Designing an antibody against a Pseudoalteromonas glycogen debranching enzyme domain

This site mixes greasy side chains with hydroxyls, carboxylates and backbone groups, spread over a helix and nearby strands and loops. A binder must cover nonpolar surface without stranding polar groups that lose their water. The target is a glycogen debranching enzyme N-terminal domain-containing protein from an unclassified Pseudoalteromonas. All structures and binding effects here are predicted by computer, not measured in a laboratory.

Target sequence: MKNLFDNYTSAFNHLDSTAIADNYVIPCAINDSDGKQVYTSYEYLKEKFTVNMESLKTLGYQSAKYKIIKTMPMGEGATAVDISWRVYTTASNIEFKCLYICHLTDLGWKIFSANVYLD

Starting antibody Fv: VH: EVQLVQSGAEVKKPGESLNISCKASGYTFTDYYIAWVRQLPGKGLEWMGIINPDNGFIRYSPSFQGQVTISADKSISTAYLQWRSLKASDSAVYYCARFNPDIVGLDLWGRGTLVTVSS VL: QSVLTQPPSVSGAPGQRVTISCAGSSSKIFSRYLIYWYQQLPGTAPKLLIYGNNKRPSGVPDRFSGSKSGTSASLAITGLQAEDEADYYCQSIRLSFSFDSVFGTGTKVTVL

Predicted complex (target, then binder):
């Protein structure tokens, strides 16, 4: 899990929408500030993250960090991972949490769903 | 001098097309975004959308998606707001404003373009 | 959620303090937004007064101040002057991966 989210965070820190999308399986489900969406193609997912990265540029994006709150194994091929995010911008820091469902694939652990939530 | 110079007032009829312009001077055009803001007669300010002149990325407010076209020509430091077919309800003052990602806000405004659409 | 409500008007005598509220639809959602304030003098373009909830750009007098609580934001004008008679707008910008912005309904400040 740490390798998956280290790679994911590194991709965000480079504003690299392709590298971000590569951490997901297709299809995937994402509930975030763009609403509840199912992405049935890699190209649609990549386009979503391209729009998200442009929004971060507008905010004066600097970096992001994560902290694993809890990991819950779901058999041998799936894991739920609850994560606290902190995003640093020139305007303010953005803090949020996201529950991920990750699946073990032939290419390693990938994100099947991401569910942003507020406390 | 750092400024945004907007094209002059327009008197048009319903069904006519219109292209109004916003020329930037005194700063690096591609380092900032341009937003468009509508003010209906006797009413408040309405966010229409934003463009990144560096890469051409555009985000419209949902209310204005499909109603107007935002564009920019970075070779002449100019942003545009365009209608294919004007309606009487388009009569308003239209402002362009520079969006500065360092403060995440509109720190420089044009003087506005009055558009009057009447038969 | 997409509406920022301001009082239609406020008034004060010269030298007094006036405040203008800017209210969103939910305190939890409102905490995820930055609030900006603009002054629009009669017949002119808006001018930025406050950015990032409570910061003043260079050249804005310190008698203008902004604050934000969990349910609303407020612009305060102390030492009210005749030149402060204008329309004032708040604006929200969402601190998220989805850029979103809306202006408040506007407040006319009258100096008595």

H: and L: mark the antibody's heavy and light chains, each numbered sequentially; unprefixed residues are the target's. The starting design is the first lead.

1. Q: L:Ser96, in CDR-L3, only grazes Ser33, Ser55, Leu59 and Ile94. What does L:S96G do? A: The modelled interface deteriorates sharply, and no reliable pose emerges. Such faint contacts hardly explain this; glycine may make the loop too flexible.

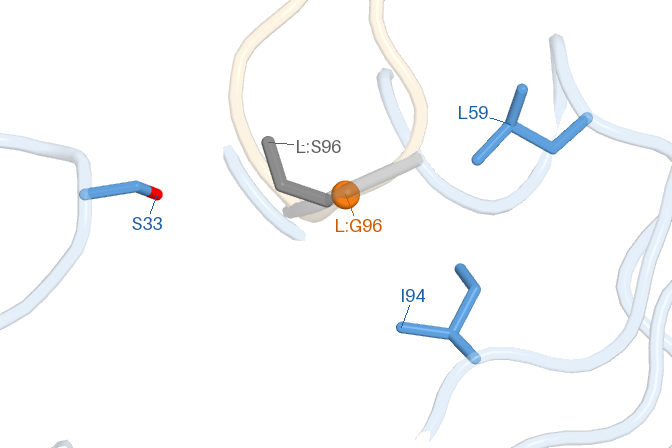
L:S96G near Ser33, Leu59 and Ile94, with the old side chain gray, the new one orange and target residues blue. Only one of the repeated predictions is pictured each time, with dashes for its possible hydrogen bonds; the description keeps to bonds found in a majority of the models.

2. Q: L:Leu95, in the same loop, rests against Ser92 and Ile94. How does L:L95S fare? A: The modelled interface becomes far worse, with no dependable placement of the antibody. Serine is probably too small and polar to cover Ile94.

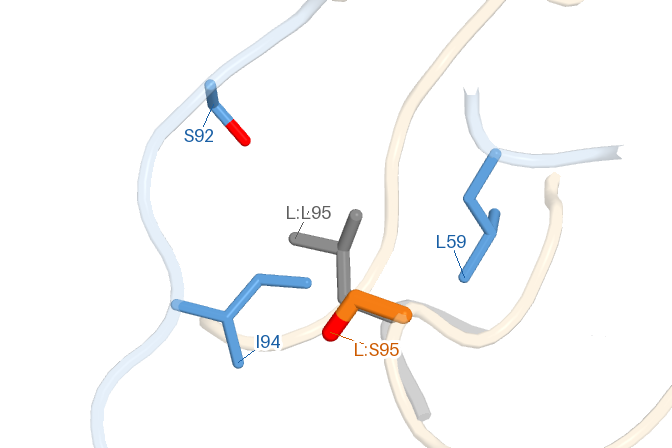
L:L95S with Leu59, Ser92 and Ile94.

3. Q: What follows from H:R59S, where the CDR-H2 arginine just brushes Val51? A: A large deterioration leaves the modelled complex uncertain. The light contact does not account for it, though positive charge may help near the target's acidic residues.

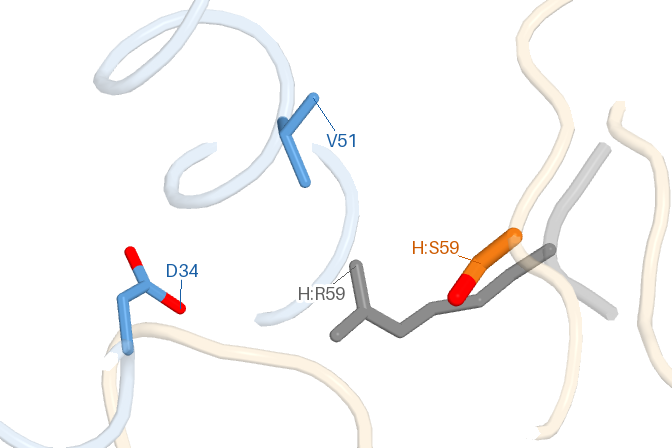
H:R59S with Asp34 and Val51.

4. Q: In CDR-L3, L:Phe97 nestles among Phe12, Asn52, Leu56, Val87 and Phe96, its backbone hydrogen-bonding to Asn52 and Ser55. L:Ser98 bonds to Ser33 and Asp34, while L:Phe99 lies against Ser55 and Thr58 with a backbone bond to Ser55. What about L:F97S, L:S98N and L:F99T together? A: The modelled interface deteriorates greatly and has no trustworthy pose. Losing the aromatic rings is a likely cause, but the mutations are not separated here.

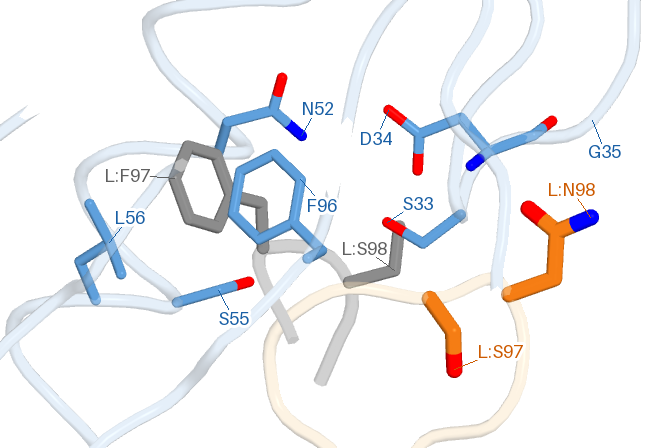
L:F97S and L:S98N, overlaid on the earlier design's pose, with Ser33, Asp34, Asn52, Ser55, Leu56 and Phe96.

5. Q: What does L:F97V alone do to the contact with that largely hydrophobic pocket? A: Again the modelled interface is much poorer, with no settled pose. Valine is nonpolar too, so the pocket seems to need phenylalanine's reach and flat shape.

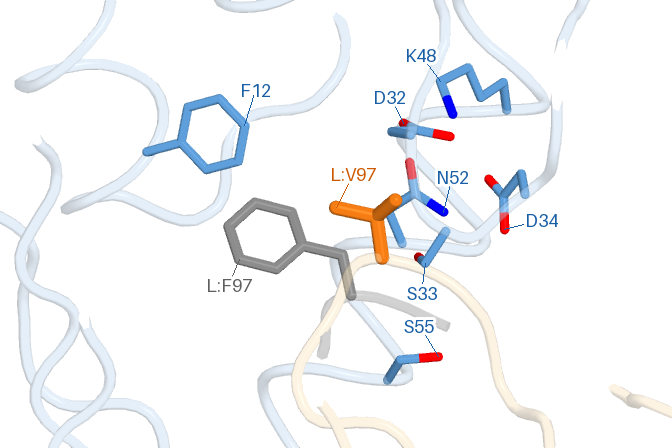
L:F97V with Phe12, Ser33, Asp34, Asn52 and Ser55.

6. Q: H:Phe57, in CDR-H2, covers Val51 and Glu54, and L:Phe99 meets Ser55 and Thr58 on the same helix. How do H:F57L and L:F99Y fare together? A: The modelled interface deteriorates badly, and the antibody cannot be placed with confidence. Leucine may cover the helix less well, or tyrosine's hydroxyl may not fit; either could be responsible.

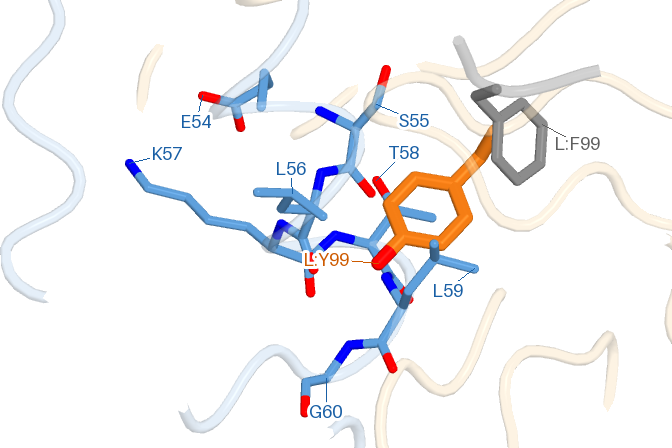
L:F99Y, overlaid on the earlier design's pose, beside the target from Glu54 to Gly60.

7. Q: What happens when L:S96G, at the lightly touching serine, accompanies L:F97Y, at the ring in the pocket? A: The result is a far worse modelled interface, without a credible pose. Glycine has this effect by itself, so the mutant says little about tyrosine.

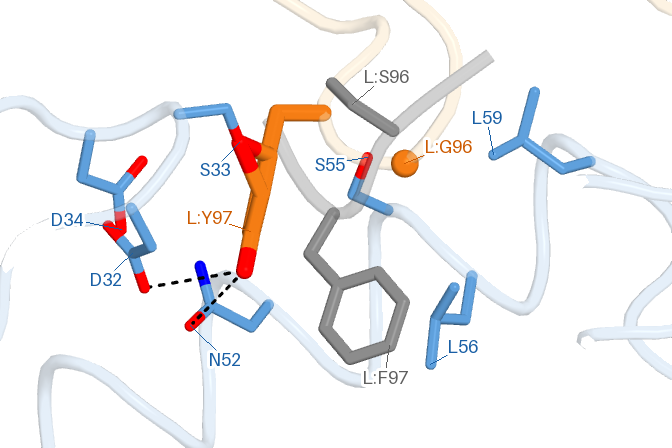
L:F97Y and L:S96G with Ser33, Asp34, Asn52, Ser55, Leu56 and Leu59.

8. Q: H:Phe99, in CDR-H3, leans on Thr58 near the helix's end. What does H:F99H bring? A: The modelled interface improves greatly, and this mutant becomes the current lead. Histidine keeps the packing and adds a hydrogen bond to Thr58's backbone, although H:Pro101 stops packing there. A helix's last turn has unpaired carbonyls, which probably favors a ring that can donate a hydrogen bond.

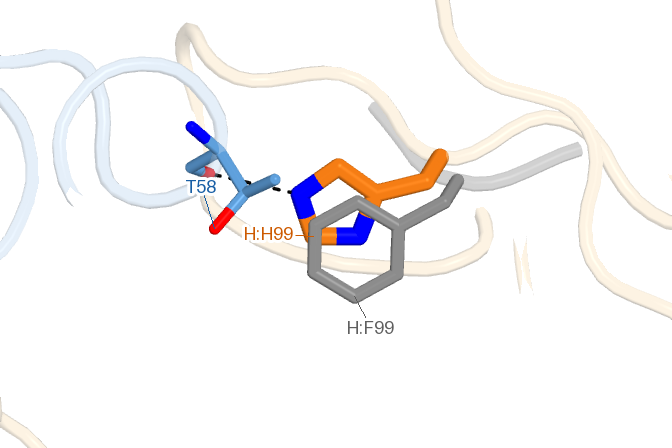
H:F99H with Thr58.

9. Q: H:Tyr33, in CDR-H1, hydrogen-bonds to Glu54 and lies against Lys57 and Thr58. H:Pro101, in CDR-H3, bonds to Thr90 through its backbone. What comes of H:Y33V with H:P101L? A: Compared with the current lead, the modelled interface deteriorates steeply and no convincing pose remains. Valine may be too short to cover the helix, or leucine too bulky for its position.

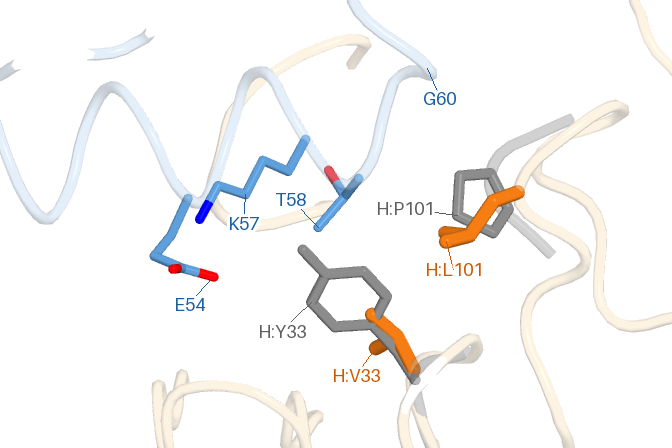
H:P101L and H:Y33V, overlaid on the earlier design's pose, with Glu54, Lys57, Thr58 and Gly60.

10. Q: H:Pro101 and H:Asp102 both make backbone hydrogen bonds to Thr90. What do H:P101T and H:D102A do? A: The modelled interface improves, and both mutations enter the current lead. H:Thr101 keeps its bond and packs against Thr58, H:Ala102 only skims Thr90, and H:Tyr33 gains packing on Glu54. The added helix contact or the removal of a negative charge could explain the gain.

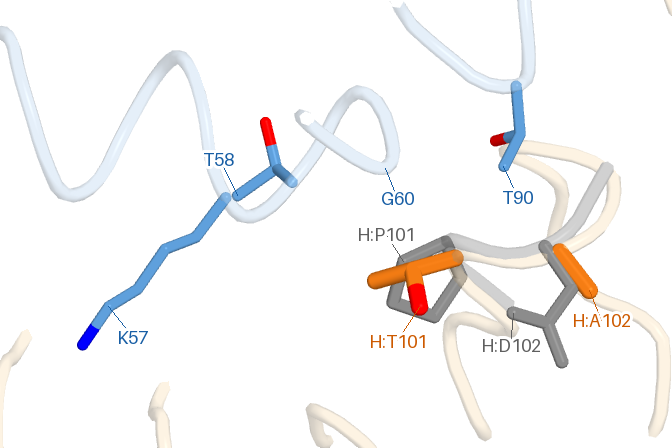
H:P101T and H:D102A with Lys57, Thr58, Gly60 and Thr90.

11. Q: L:Ile93, in CDR-L3, makes only glancing contact with Leu59. What is the effect of L:I93D? A: The modelled interface deteriorates markedly. Aspartate touches Leu59 just as lightly, but other contacts rearrange: L:Phe97 loses Met53, and the backbone bond to Ser55 passes from L:Phe99 to L:Ser98. A charge in this nonpolar spot may distort the loop.

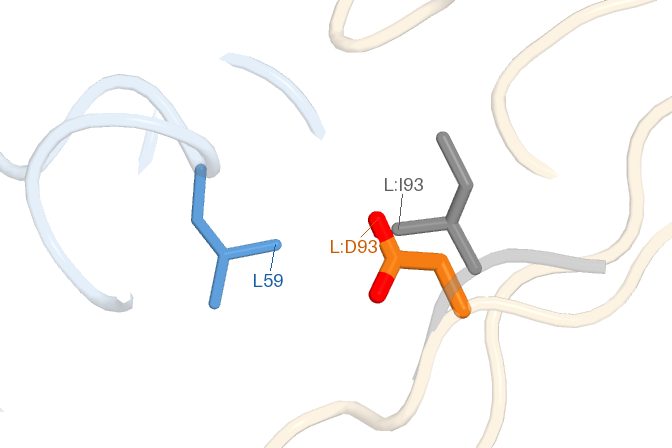
L:I93D with Leu59.

12. Q: H:Thr101 touches Thr58 and bonds to Thr90, while L:Ser96 hardly meets the target. How do H:T101D and L:S96R fare? A: A large deterioration of the modelled interface follows. H:Asp101 keeps the backbone bond but loses Thr58; L:Arg96 presses on Ser33, and L:Phe97 loses Met53 and Val87. Arginine may unseat the neighboring ring, or aspartate may suit the helix's carbonyl end poorly.

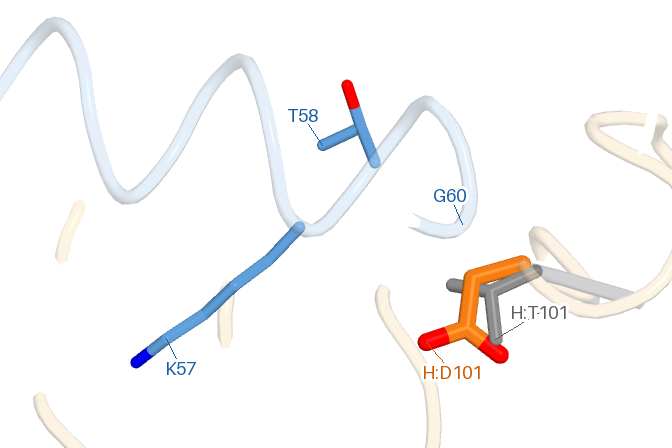
H:T101D with Lys57, Thr58 and Gly60.

13. Q: H:Tyr33 bonds to Glu54 and packs against it and Thr58; L:Ile93 grazes Leu59. What about H:Y33H with L:I93Y? A: The modelled interface is essentially unchanged, and the current lead stays. H:His33 lies on Lys57 and Thr58 without the Glu54 bond, L:Tyr93 still only grazes Leu59, and L:Phe99 now packs there. The bond seems dispensable in this setting, and L:93 appears to accept a large uncharged residue.

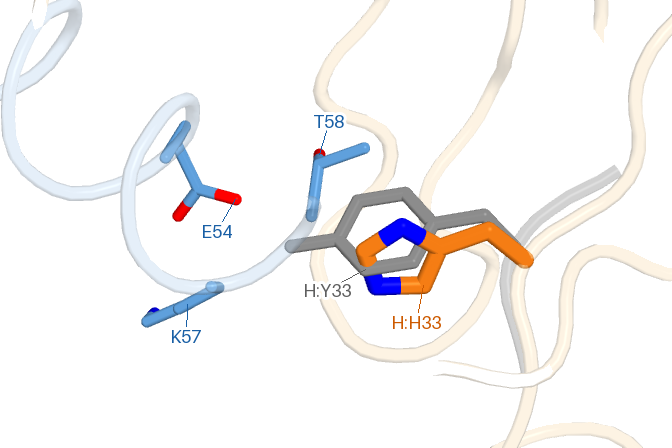
H:Y33H with Glu54, Lys57 and Thr58.

14. Q: L:Leu34, in CDR-L1, rests on Ala91, and L:Ser98 hydrogen-bonds to Ser33 and Asp34. What do L:L34V and L:S98N change? A: The modelled interface holds about level, so neither is kept. Valine still reaches Ala91, and asparagine bonds to Asp34 and Ser33's backbone. H:Val104 gains contact with Thr90, and L:Phe99 with Leu59. Each replacement apparently does its predecessor's job.

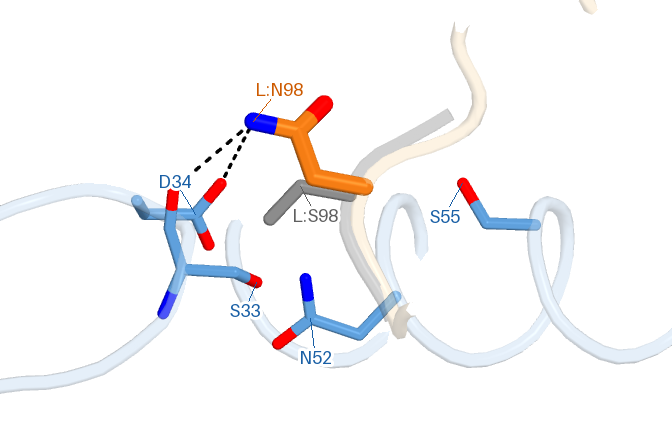
L:S98N with Ser33, Asp34, Asn52 and Ser55.

15. Q: H:Tyr33 meets Glu54 and Thr58, whereas H:Pro53 in CDR-H2 and L:Phe30 in CDR-L1 have no lasting target contact. How does the combination of H:Y33H, H:P53T and L:F30L fare? A: The modelled interface improves, and the current lead takes on all three. H:His33 packs on Thr58, L:Phe99 gains Leu59, and H:Thr53 and L:Leu30 make no persistent contact. Similar changes bring no gain in mutant 13, so contacts do not explain this one; loop shape may contribute.

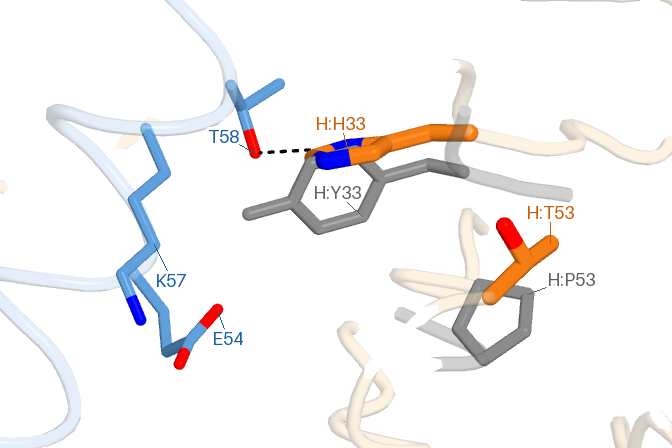
H:Y33H and H:P53T with Glu54, Lys57 and Thr58.

The best design is mutant 15, carrying H:Y33H, H:P53T, H:F99H, H:P101T, H:D102A and L:F30L. Its interface is confidently modelled and predicted to be far better than the starting one.

Final sequence: VH: EVQLVQSGAEVKKPGESLNISCKASGYTFTDYHIAWVRQLPGKGLEWMGIINTDNGFIRYSPSFQGQVTISADKSISTAYLQWRSLKASDSAVYYCARHNTAIVGLDLWGRGTLVTVSS VL: QSVLTQPPSVSGAPGQRVTISCAGSSSKILSRYLIYWYQQLPGTAPKLLIYGNNKRPSGVPDRFSGSKSGTSASLAITGLQAEDEADYYCQSIRLSFSFDSVFGTGTKVTVL

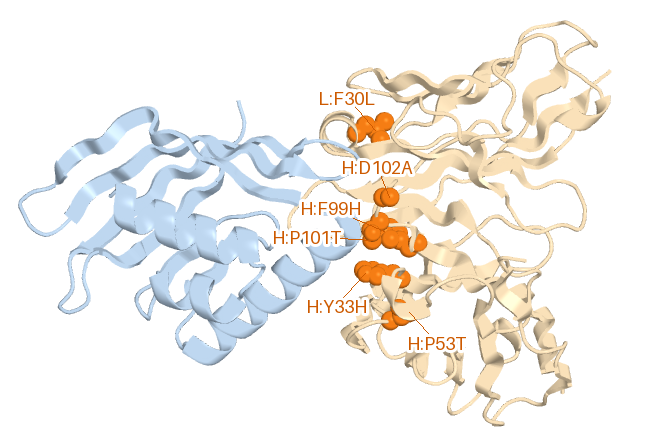
The final complex, with the target pale blue, the antibody pale orange and side chains that differ from the start as orange spheres.

What does this target want from a binder? The predictions favor a CDR-L3 with phenylalanine at L:97 in the pocket around Phe12, Leu56, Val87 and Phe96, leucine at L:95 over Ile94, and serine at L:96. Serine or asparagine at L:98 can pair with Ser33 and Asp34.

Along the helix, they favor histidine at H:99, the clearest single gain, to bond with Thr58's backbone, and arginine at H:59, which bonds to Ser55 in the final model. H:Asn52 and H:Asn55 bond to Glu54, while H:Phe57, L:Phe99 and a ring at H:33 cover the helix, though none is tested alone. Threonine at H:101 and alanine at H:102 are favored as a pair, with their backbones bonding to Thr90.

The predictions argue against valine at L:97, serine at L:95 or H:59, glycine at L:96, aspartate at L:93, and the pairing of H:Asp101 with L:Arg96. Even residues that scarcely touch the target can matter greatly in these models.